Scientist: The target is a DUF3601 domain-containing protein from Vibrio: MNNTCQNKSFGVLHPGVRYRVKKEFYDYNGERYQVDEEMVFIDHNFVPYESGLSLFFRTHNRELQIMLCNREGLQQHIVHELGAYFERQQ

The starting minibinder is: MPEEEALQREYERVMRRLRKLIKRLNWIAYKYGPENFDADTYALIGEIEELSAQAEELEEQLAYYKRLRQ

Backbone model:
Amino acid sequence: MNNTCQNKSFGVLHPGVRYRVKKEFYDYNGERYQVDEEMVFIDHNFVPYESGLSLFFRTHNRELQIMLCNREGLQQHIVHELGAYFERQQ
Amino acid sequence: MPEEEALQREYERVMRRLRKLIKRLNWIAYKYGPENFDADTYALIGEIEELSAQAEELEEQLAYYKRLRQ
């Protein structure tokens, strides 16, 4: 498999950094992420199916996986403009 | 066409299940690494492959109906 074990940055998302959702979105599984949700970025990996990207975060009470399909009409606009959806906190 | 509508509903059902299973597999790969997959994980992979084949077949059938409407 590729580089998922190395805790690498993805775009503006850096490991260990806390982010706030600043624009609402839905992920590939239909889960909704609302403005002001906070989470700490951990890592990412690319899925072998469906041109997908998984982003791994930690929240106050659980680990979270946000899956985004990097295709037009799905979540490509999110994958390409992460800074519009996530704002660095501390 | 009632047959096309039924195919579309089935396609959406298959894709919803497929997305959930892919998410689960990716979580397992992230947590444990693919070299440590157990029997349950390989069963999960098998189910993903079966659903992927079903989705491809449904896509072909739905594409046929779309061409008939053109």

Colleague: Every structure and every effect on binding here comes from computation rather than experiment.

Scientist: Binder Tyr30, in helix 1, rests against target Phe56. How would binding shift with p.Tyr30Trp?

Colleague: It is predicted to strengthen, making this variant the incumbent, the best design so far. Trp30 keeps target Phe56, adds contact with Ile42 and Asp43, and hydrogen-bonds to Asp43. Its larger ring probably covers more of these target strands.

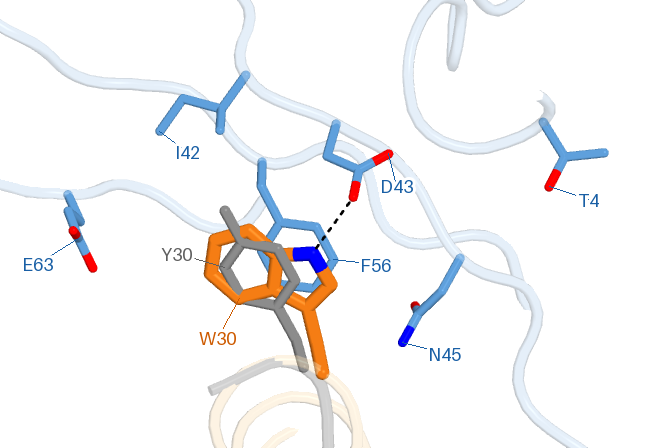
The p.Tyr30Trp site, with the old side chain gray, the new one orange, and target residues including Ile42, Asp43 and Phe56 blue. Only one of the repeated predictions is pictured each time, with dashes for its possible hydrogen bonds; only those that persist from model to model count as bonds in the text.

Scientist: Binder Arg19 lies against target Tyr28, with a backbone hydrogen bond to Asn29. Assume p.Arg19Trp is introduced. Is binding predicted to drop?

Colleague: Yes, it is. Trp19 hydrogen-bonds to target Tyr28 and touches Tyr28, Glu50 and Met67, but the Asn29 bond disappears. A flexible, charged chain may suit this polar loop better.

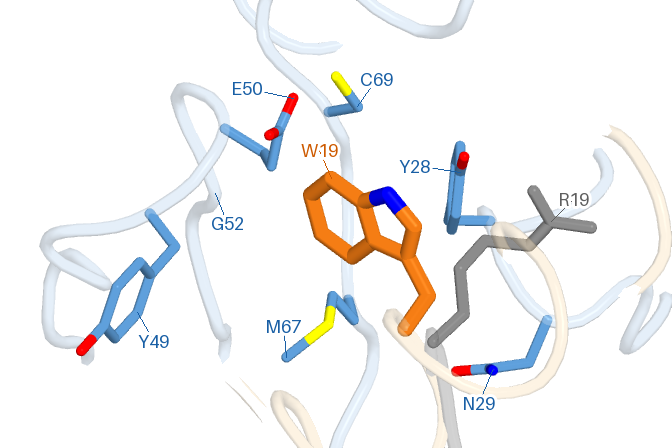
The p.Arg19Trp site with target Tyr28, Asn29, Glu50 and Met67.

Scientist: Binder Trp30 covers target Ile42, Asp43 and Phe56. Does p.Trp30Ile bring stronger binding than the incumbent's?

Colleague: No, predicted binding weakens sharply, and no reliable bound arrangement emerges. A short, branched chain probably cannot span the surface an aromatic ring covers.

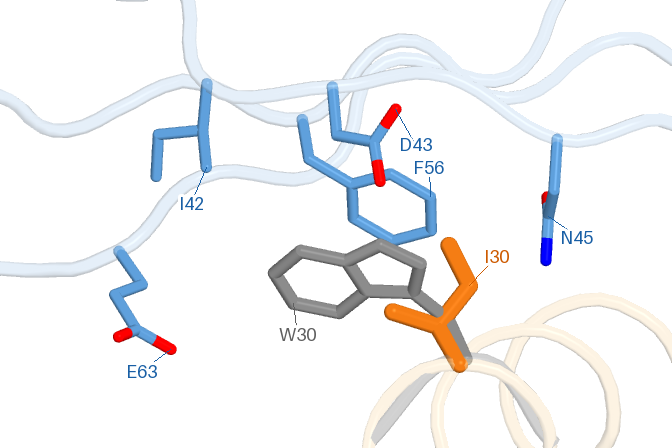
The p.Trp30Ile variant overlaid on the incumbent's pose, near target Ile42, Asp43 and Phe56.

Scientist: Besides those Trp30 contacts, binder Ile22 touches target Tyr49 and Met67, and binder Trp27 touches target Phe56, Glu63 and Gln65. Does p.Ile22Val + p.Trp27Tyr + p.Trp30Tyr lose or gain affinity?

Colleague: It gains predicted affinity and becomes the incumbent. Val22 keeps its partners and adds target Glu50, Tyr27 only grazes its neighbours, and Tyr30 meets target Asp43, Asn45 and Phe56. Binder Leu18 now reaches target Glu50, and binder Asn26 bonds to the target's Asn45 backbone. Smaller side chains may let the helix settle better, though no single mutation can be credited.

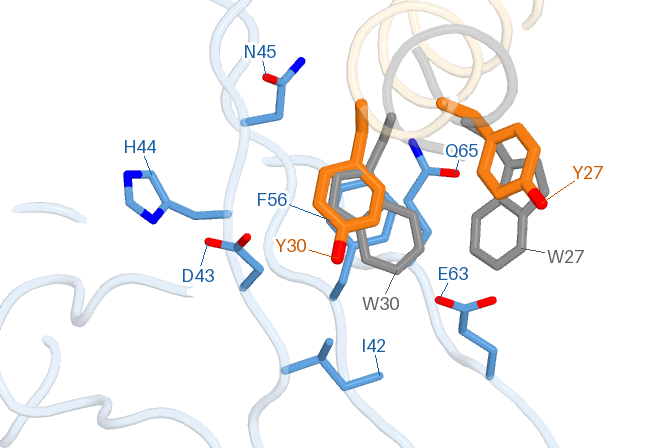
The p.Trp27Tyr + p.Trp30Tyr sites with target Asp43, Asn45, Phe56 and Gln65.

Scientist: Binder Lys20 brushes target Asn29, binder Val22 meets target Tyr49, Glu50 and Met67, and binder Lys31 forms a salt bridge with target Glu63. How would binding shift with p.Lys20Thr + p.Val22Tyr + p.Lys31Tyr?

Colleague: It is expected to weaken greatly, with no dependable placement. Crowding at position 22 or losing the charge at 31 could contribute, but the effects cannot be separated.

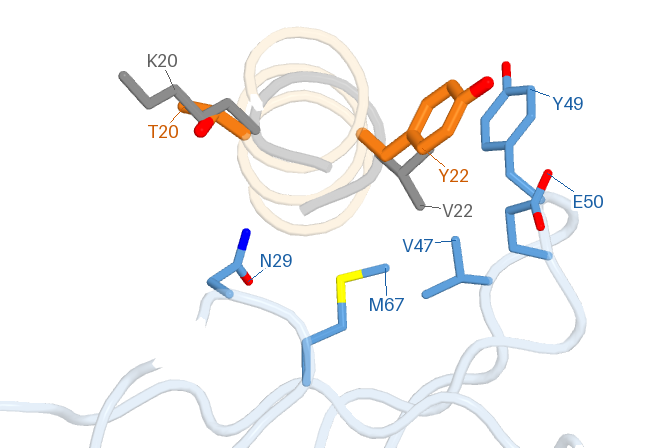
The p.Lys20Thr + p.Val22Tyr sites with target Asn29, Tyr49 and Met67.

Scientist: Binder Asn26 touches target Val47 and hydrogen-bonds with Asn45, Gly52 and Ser54. With p.Asn26Gln, is binding predicted to drop?

Colleague: Yes, steeply. Gln26 still bonds to target Gly52 and Ser54, but only its backbone holds Asn45. Binder Arg19 trades its bond to target Asn29 for the Tyr28 backbone, and binder Val22 loses target Glu50. The extra methylene may shift the helix in a tight spot.

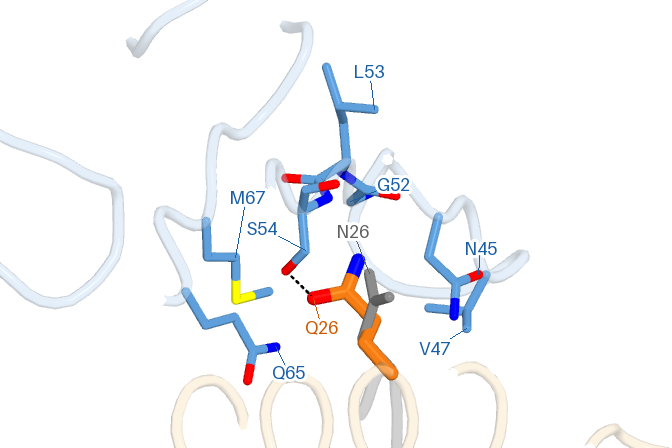
The p.Asn26Gln site with target Asn45, Val47, Gly52 and Ser54.

Scientist: Binder Leu18 touches target Glu50, binder Arg19 holds target Tyr28 and Asn29, and binder Tyr30 covers target Asp43, Asn45 and Phe56. Does p.Leu18Arg + p.Arg19Met + p.Tyr30Met strengthen binding?

Colleague: No, modelled binding is far weaker, and the complex is uncertain. Losing the ring at 30 is a plausible cause, given the isoleucine result, but the other mutations may matter too.

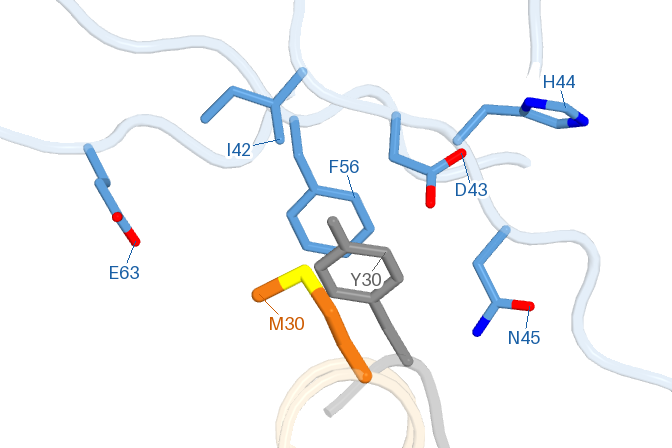
The p.Tyr30Met site with target Asp43, Asn45 and Phe56.

Scientist: In helix 2, binder Glu49 touches and hydrogen-bonds to target Tyr49. Does p.Glu49Tyr lose or gain affinity?

Colleague: It loses much predicted affinity. The new tyrosine finds no lasting partner. Binder Asn26 gains a bond to target Gln65, but binder Leu18 and Val22 lose target Glu50, and binder Leu25 loses target Tyr49. The carboxylate probably helps hold that loop against the binder.

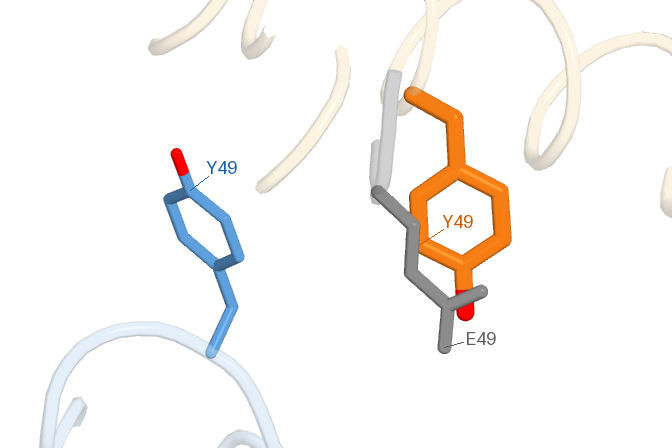
The binder's p.Glu49Tyr site with target Tyr49.

Scientist: Binder Ile48 also leans on target Tyr49. How would binding respond to p.Ile48Trp?

Colleague: It is predicted to weaken considerably. Trp48 still touches target Tyr49, but binder Val22 and Leu25 no longer do. The bulky ring seems to disrupt the cradle the helices form around that tyrosine.

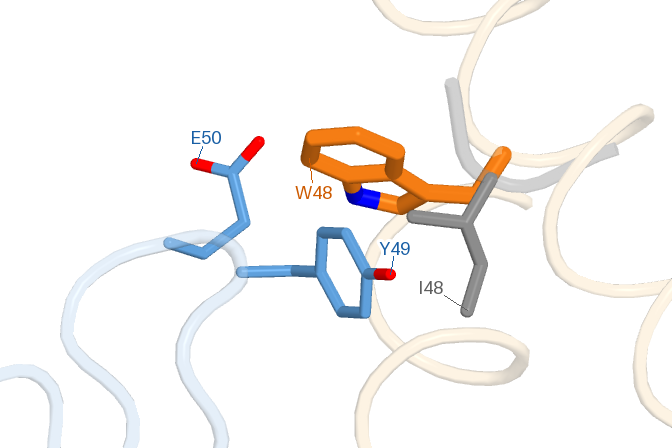
The p.Ile48Trp site with target Tyr49 and Glu50.

Scientist: Binder Met15 skims target Tyr28 and Glu50, binder Lys20 skims target Asn29, and binder Tyr30 covers target Asp43, Asn45 and Phe56. Assuming p.Met15Lys + p.Lys20Asn + p.Tyr30Met, is binding predicted to drop?

Colleague: Yes, heavily, with no trustworthy docking. Methionine at 30 again comes under suspicion, though it is not tested alone.

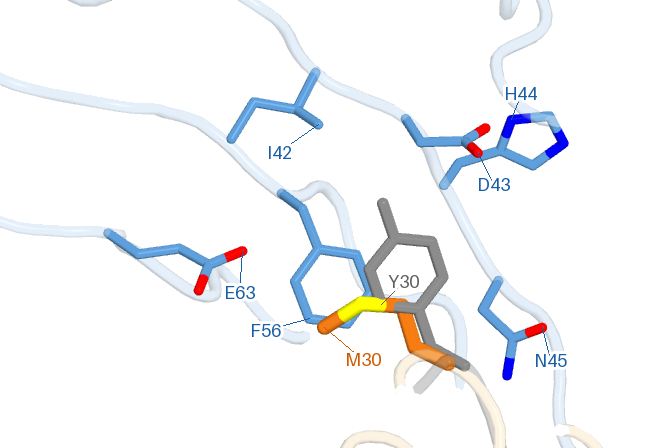
The p.Tyr30Met site overlaid on the incumbent's pose, near target Asp43, Asn45 and Phe56.

Scientist: Binder Asn26 sits among target Asn45, Val47, Gly52 and Ser54. Does p.Asn26Arg give stronger binding?

Colleague: No, computed binding is much weaker, and the binder cannot be placed with confidence. As with glutamine, the longer chain probably lacks room.

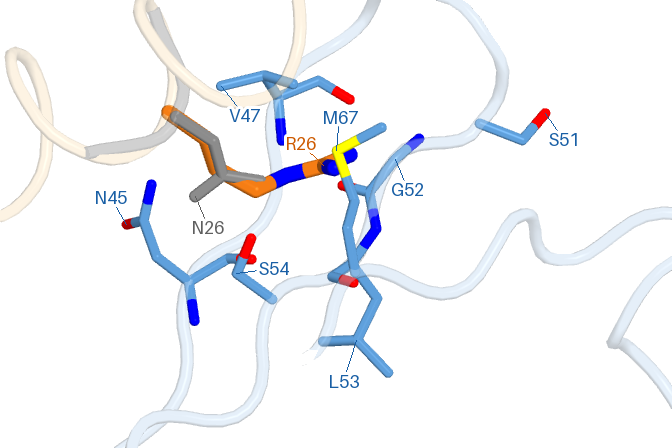
The p.Asn26Arg variant overlaid on the incumbent's pose, near target Asn45, Val47 and Ser54.

Scientist: Binder Lys23 lies along target Asn29, Gln65 and Met67, with hydrogen bonds to Gln65 involving each partner's backbone. Does p.Lys23Arg lose or gain affinity?

Colleague: It loses predicted affinity. Arg23 keeps the same charge and contacts, so these do not explain the loss.

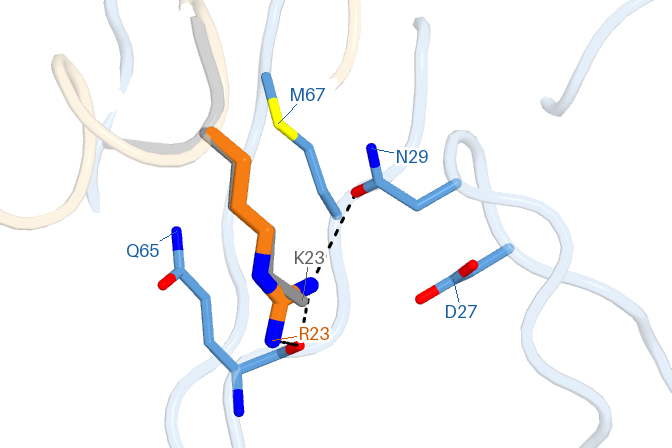
The p.Lys23Arg site with target Asn29, Gln65 and Met67.

Scientist: Binder Lys31 pairs its charge with target Glu63. How would binding shift with p.Lys31His?

Colleague: It is expected to stay about level, and the incumbent stands. His31 hydrogen-bonds to target Glu63, and binder Tyr30 to target Asp43, perhaps offsetting the lost salt bridge.

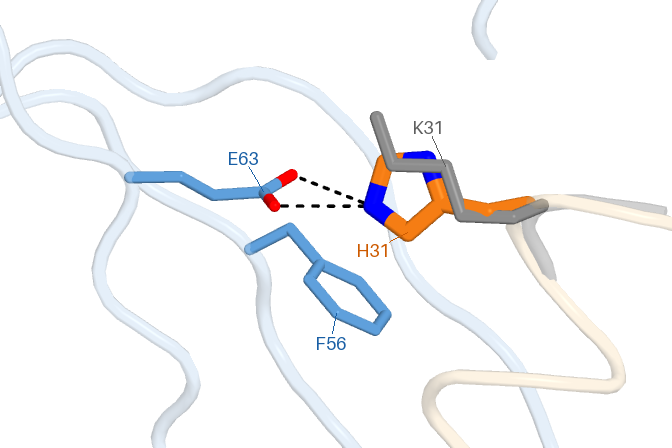
The p.Lys31His site with target Phe56 and Glu63.

Scientist: Binder Leu18 rests on target Glu50. Given p.Leu18Tyr, is binding predicted to drop?

Colleague: Yes, it's predicted to drop. Binder Tyr18, Asn26 and Tyr30 gain hydrogen bonds to target Glu50, Gln65 and Asp43, respectively. However, binder Val22 loses target Glu50, and binder Asn26 loses its bond to the target's Asn45 backbone. The new bonds may not repay the altered fit.

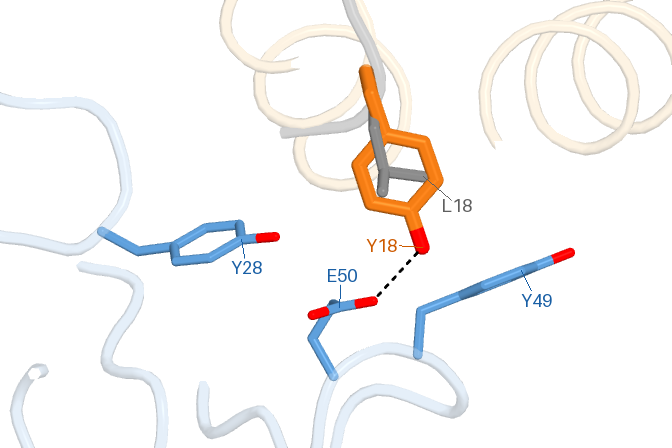
The p.Leu18Tyr site with target Tyr28, Tyr49 and Glu50.

Scientist: Binder Asn26 bonds with target Asn45, Gly52 and Ser54. Does p.Asn26Gly bring stronger binding?

Colleague: Yes, stronger binding is predicted, and this becomes the incumbent. Gly26 keeps only the backbone bond to target Asn45, and binder Tyr30 loses target Asp43 and Asn45. The contacts don't explain the gain, but removing the side chain may relieve crowding or avoid the cost of burying an amide.

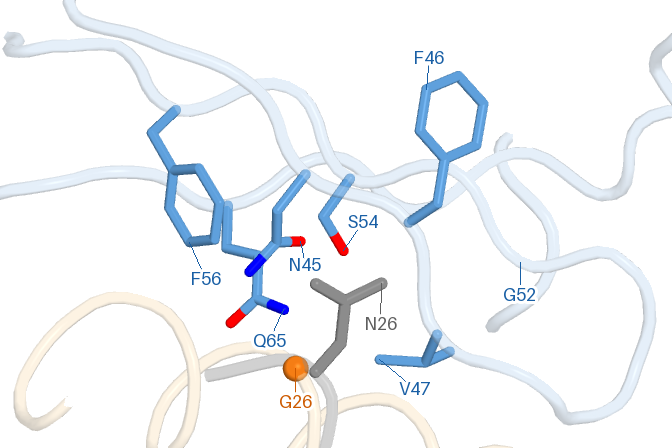
The p.Asn26Gly site with target Asn45, Val47, Gly52 and Ser54.

Scientist: Binder Lys23 now touches target Gln65 and Met67, still bonding to Gln65. Does p.Lys23Leu lose or gain affinity?

Colleague: It loses a great deal of predicted affinity. Leu23 keeps the packing but has no amine to bond to the target's Gln65 backbone, a likely cause. Binder Arg19 also exchanges its bond to target Asn29 for simple contact, while binder Tyr30 regains target Asp43.

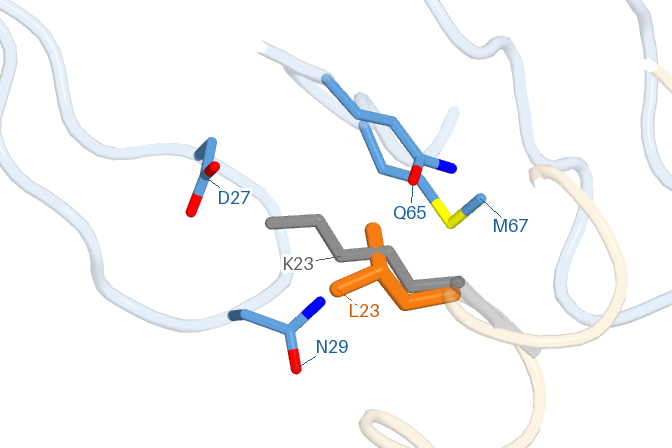
The p.Lys23Leu site with target Asn29, Gln65 and Met67.

Scientist: Binder Glu60, in helix 2, has no persistent target contact. How would binding shift with p.Glu60Ala?

Colleague: Hardly any shift is predicted, so the incumbent stays. Ala60 is likewise off the interface, which probably explains it.

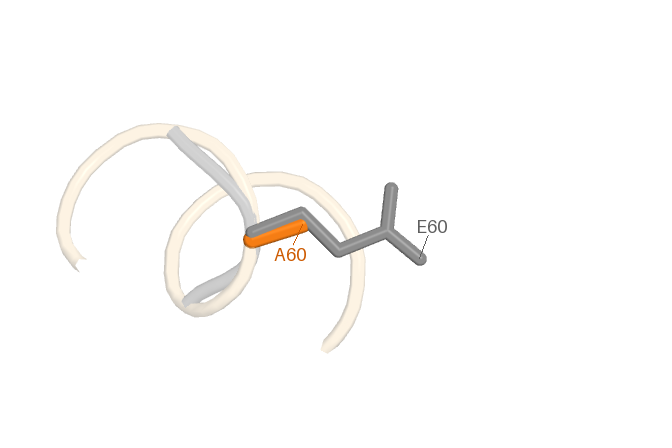
The p.Glu60Ala site, with no target residue close enough to draw.

Scientist: Binder Lys20 just brushes target Asn29. Assume p.Lys20Ile. Is binding predicted to drop?

Colleague: Yes, it is. Ile20 still grazes target Asn29, and binder Val22 adds target Val47, so the contacts offer no clear reason.

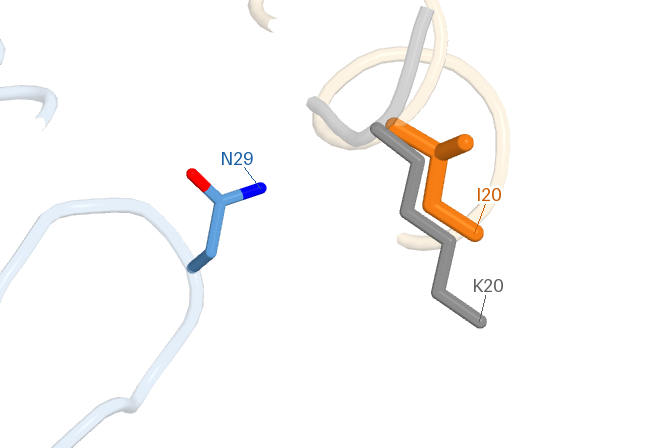
The p.Lys20Ile site with target Asn29.

Scientist: Binder Met1, in the terminal loop, has no regular target partner. Does p.Met1Gly strengthen binding?

Colleague: No, predicted binding roughly matches the incumbent, which stays. Gly1 has no partner either. The salt bridge from binder Lys31 to target Glu63 disappears, suggesting it contributes little.

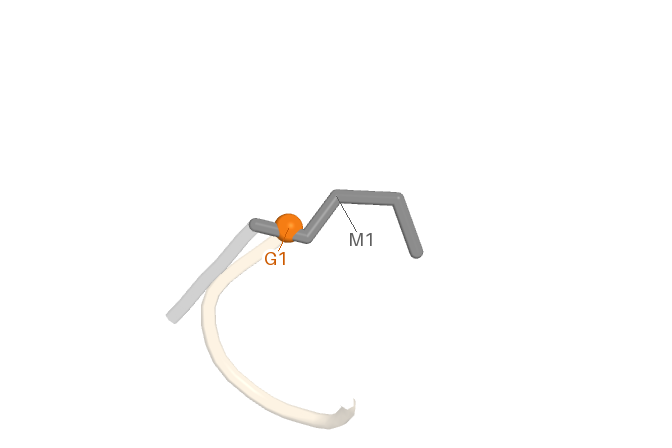
The p.Met1Gly site, with no target residue close enough to draw.

Scientist: Which design is best overall?

Colleague: The one carrying p.Ile22Val + p.Asn26Gly + p.Trp27Tyr, predicted to bind far better than the start, with a confidently modelled interface: MPEEEALQREYERVMRRLRKLVKRLGYIAYKYGPENFDADTYALIGEIEELSAQAEELEEQLAYYKRLRQ

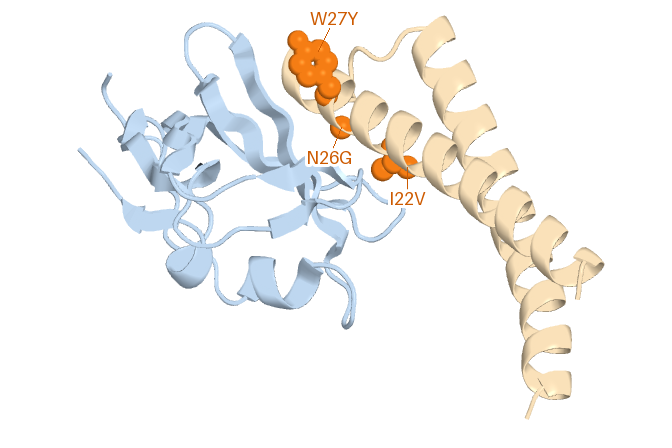
The final complex, with the target pale blue, the binder pale orange, and side chains differing from the start as orange spheres.

Scientist: What does this target want from a binder?

Colleague: The predictions favor a closely seated helix 1, with binder Arg19 at target Tyr28 and Asn29, binder Lys23 bonding to target Gln65, glycine at binder position 26 facing target Asn45, and an aromatic ring at binder position 30 over target Phe56. Around the target's Tyr49 and Glu50 loop, they favor the binder's aliphatic Leu18, Val22, Leu25 and Ile48, plus hydrogen-bonding Glu49.

On the binder, they disfavor aromatics at 18, 19, 48 or 49, long chains at 26, isoleucine at 20 or 30, and arginine or leucine at 23. Extra contacts alone do not reliably improve predicted binding, and a good fit appears to matter more.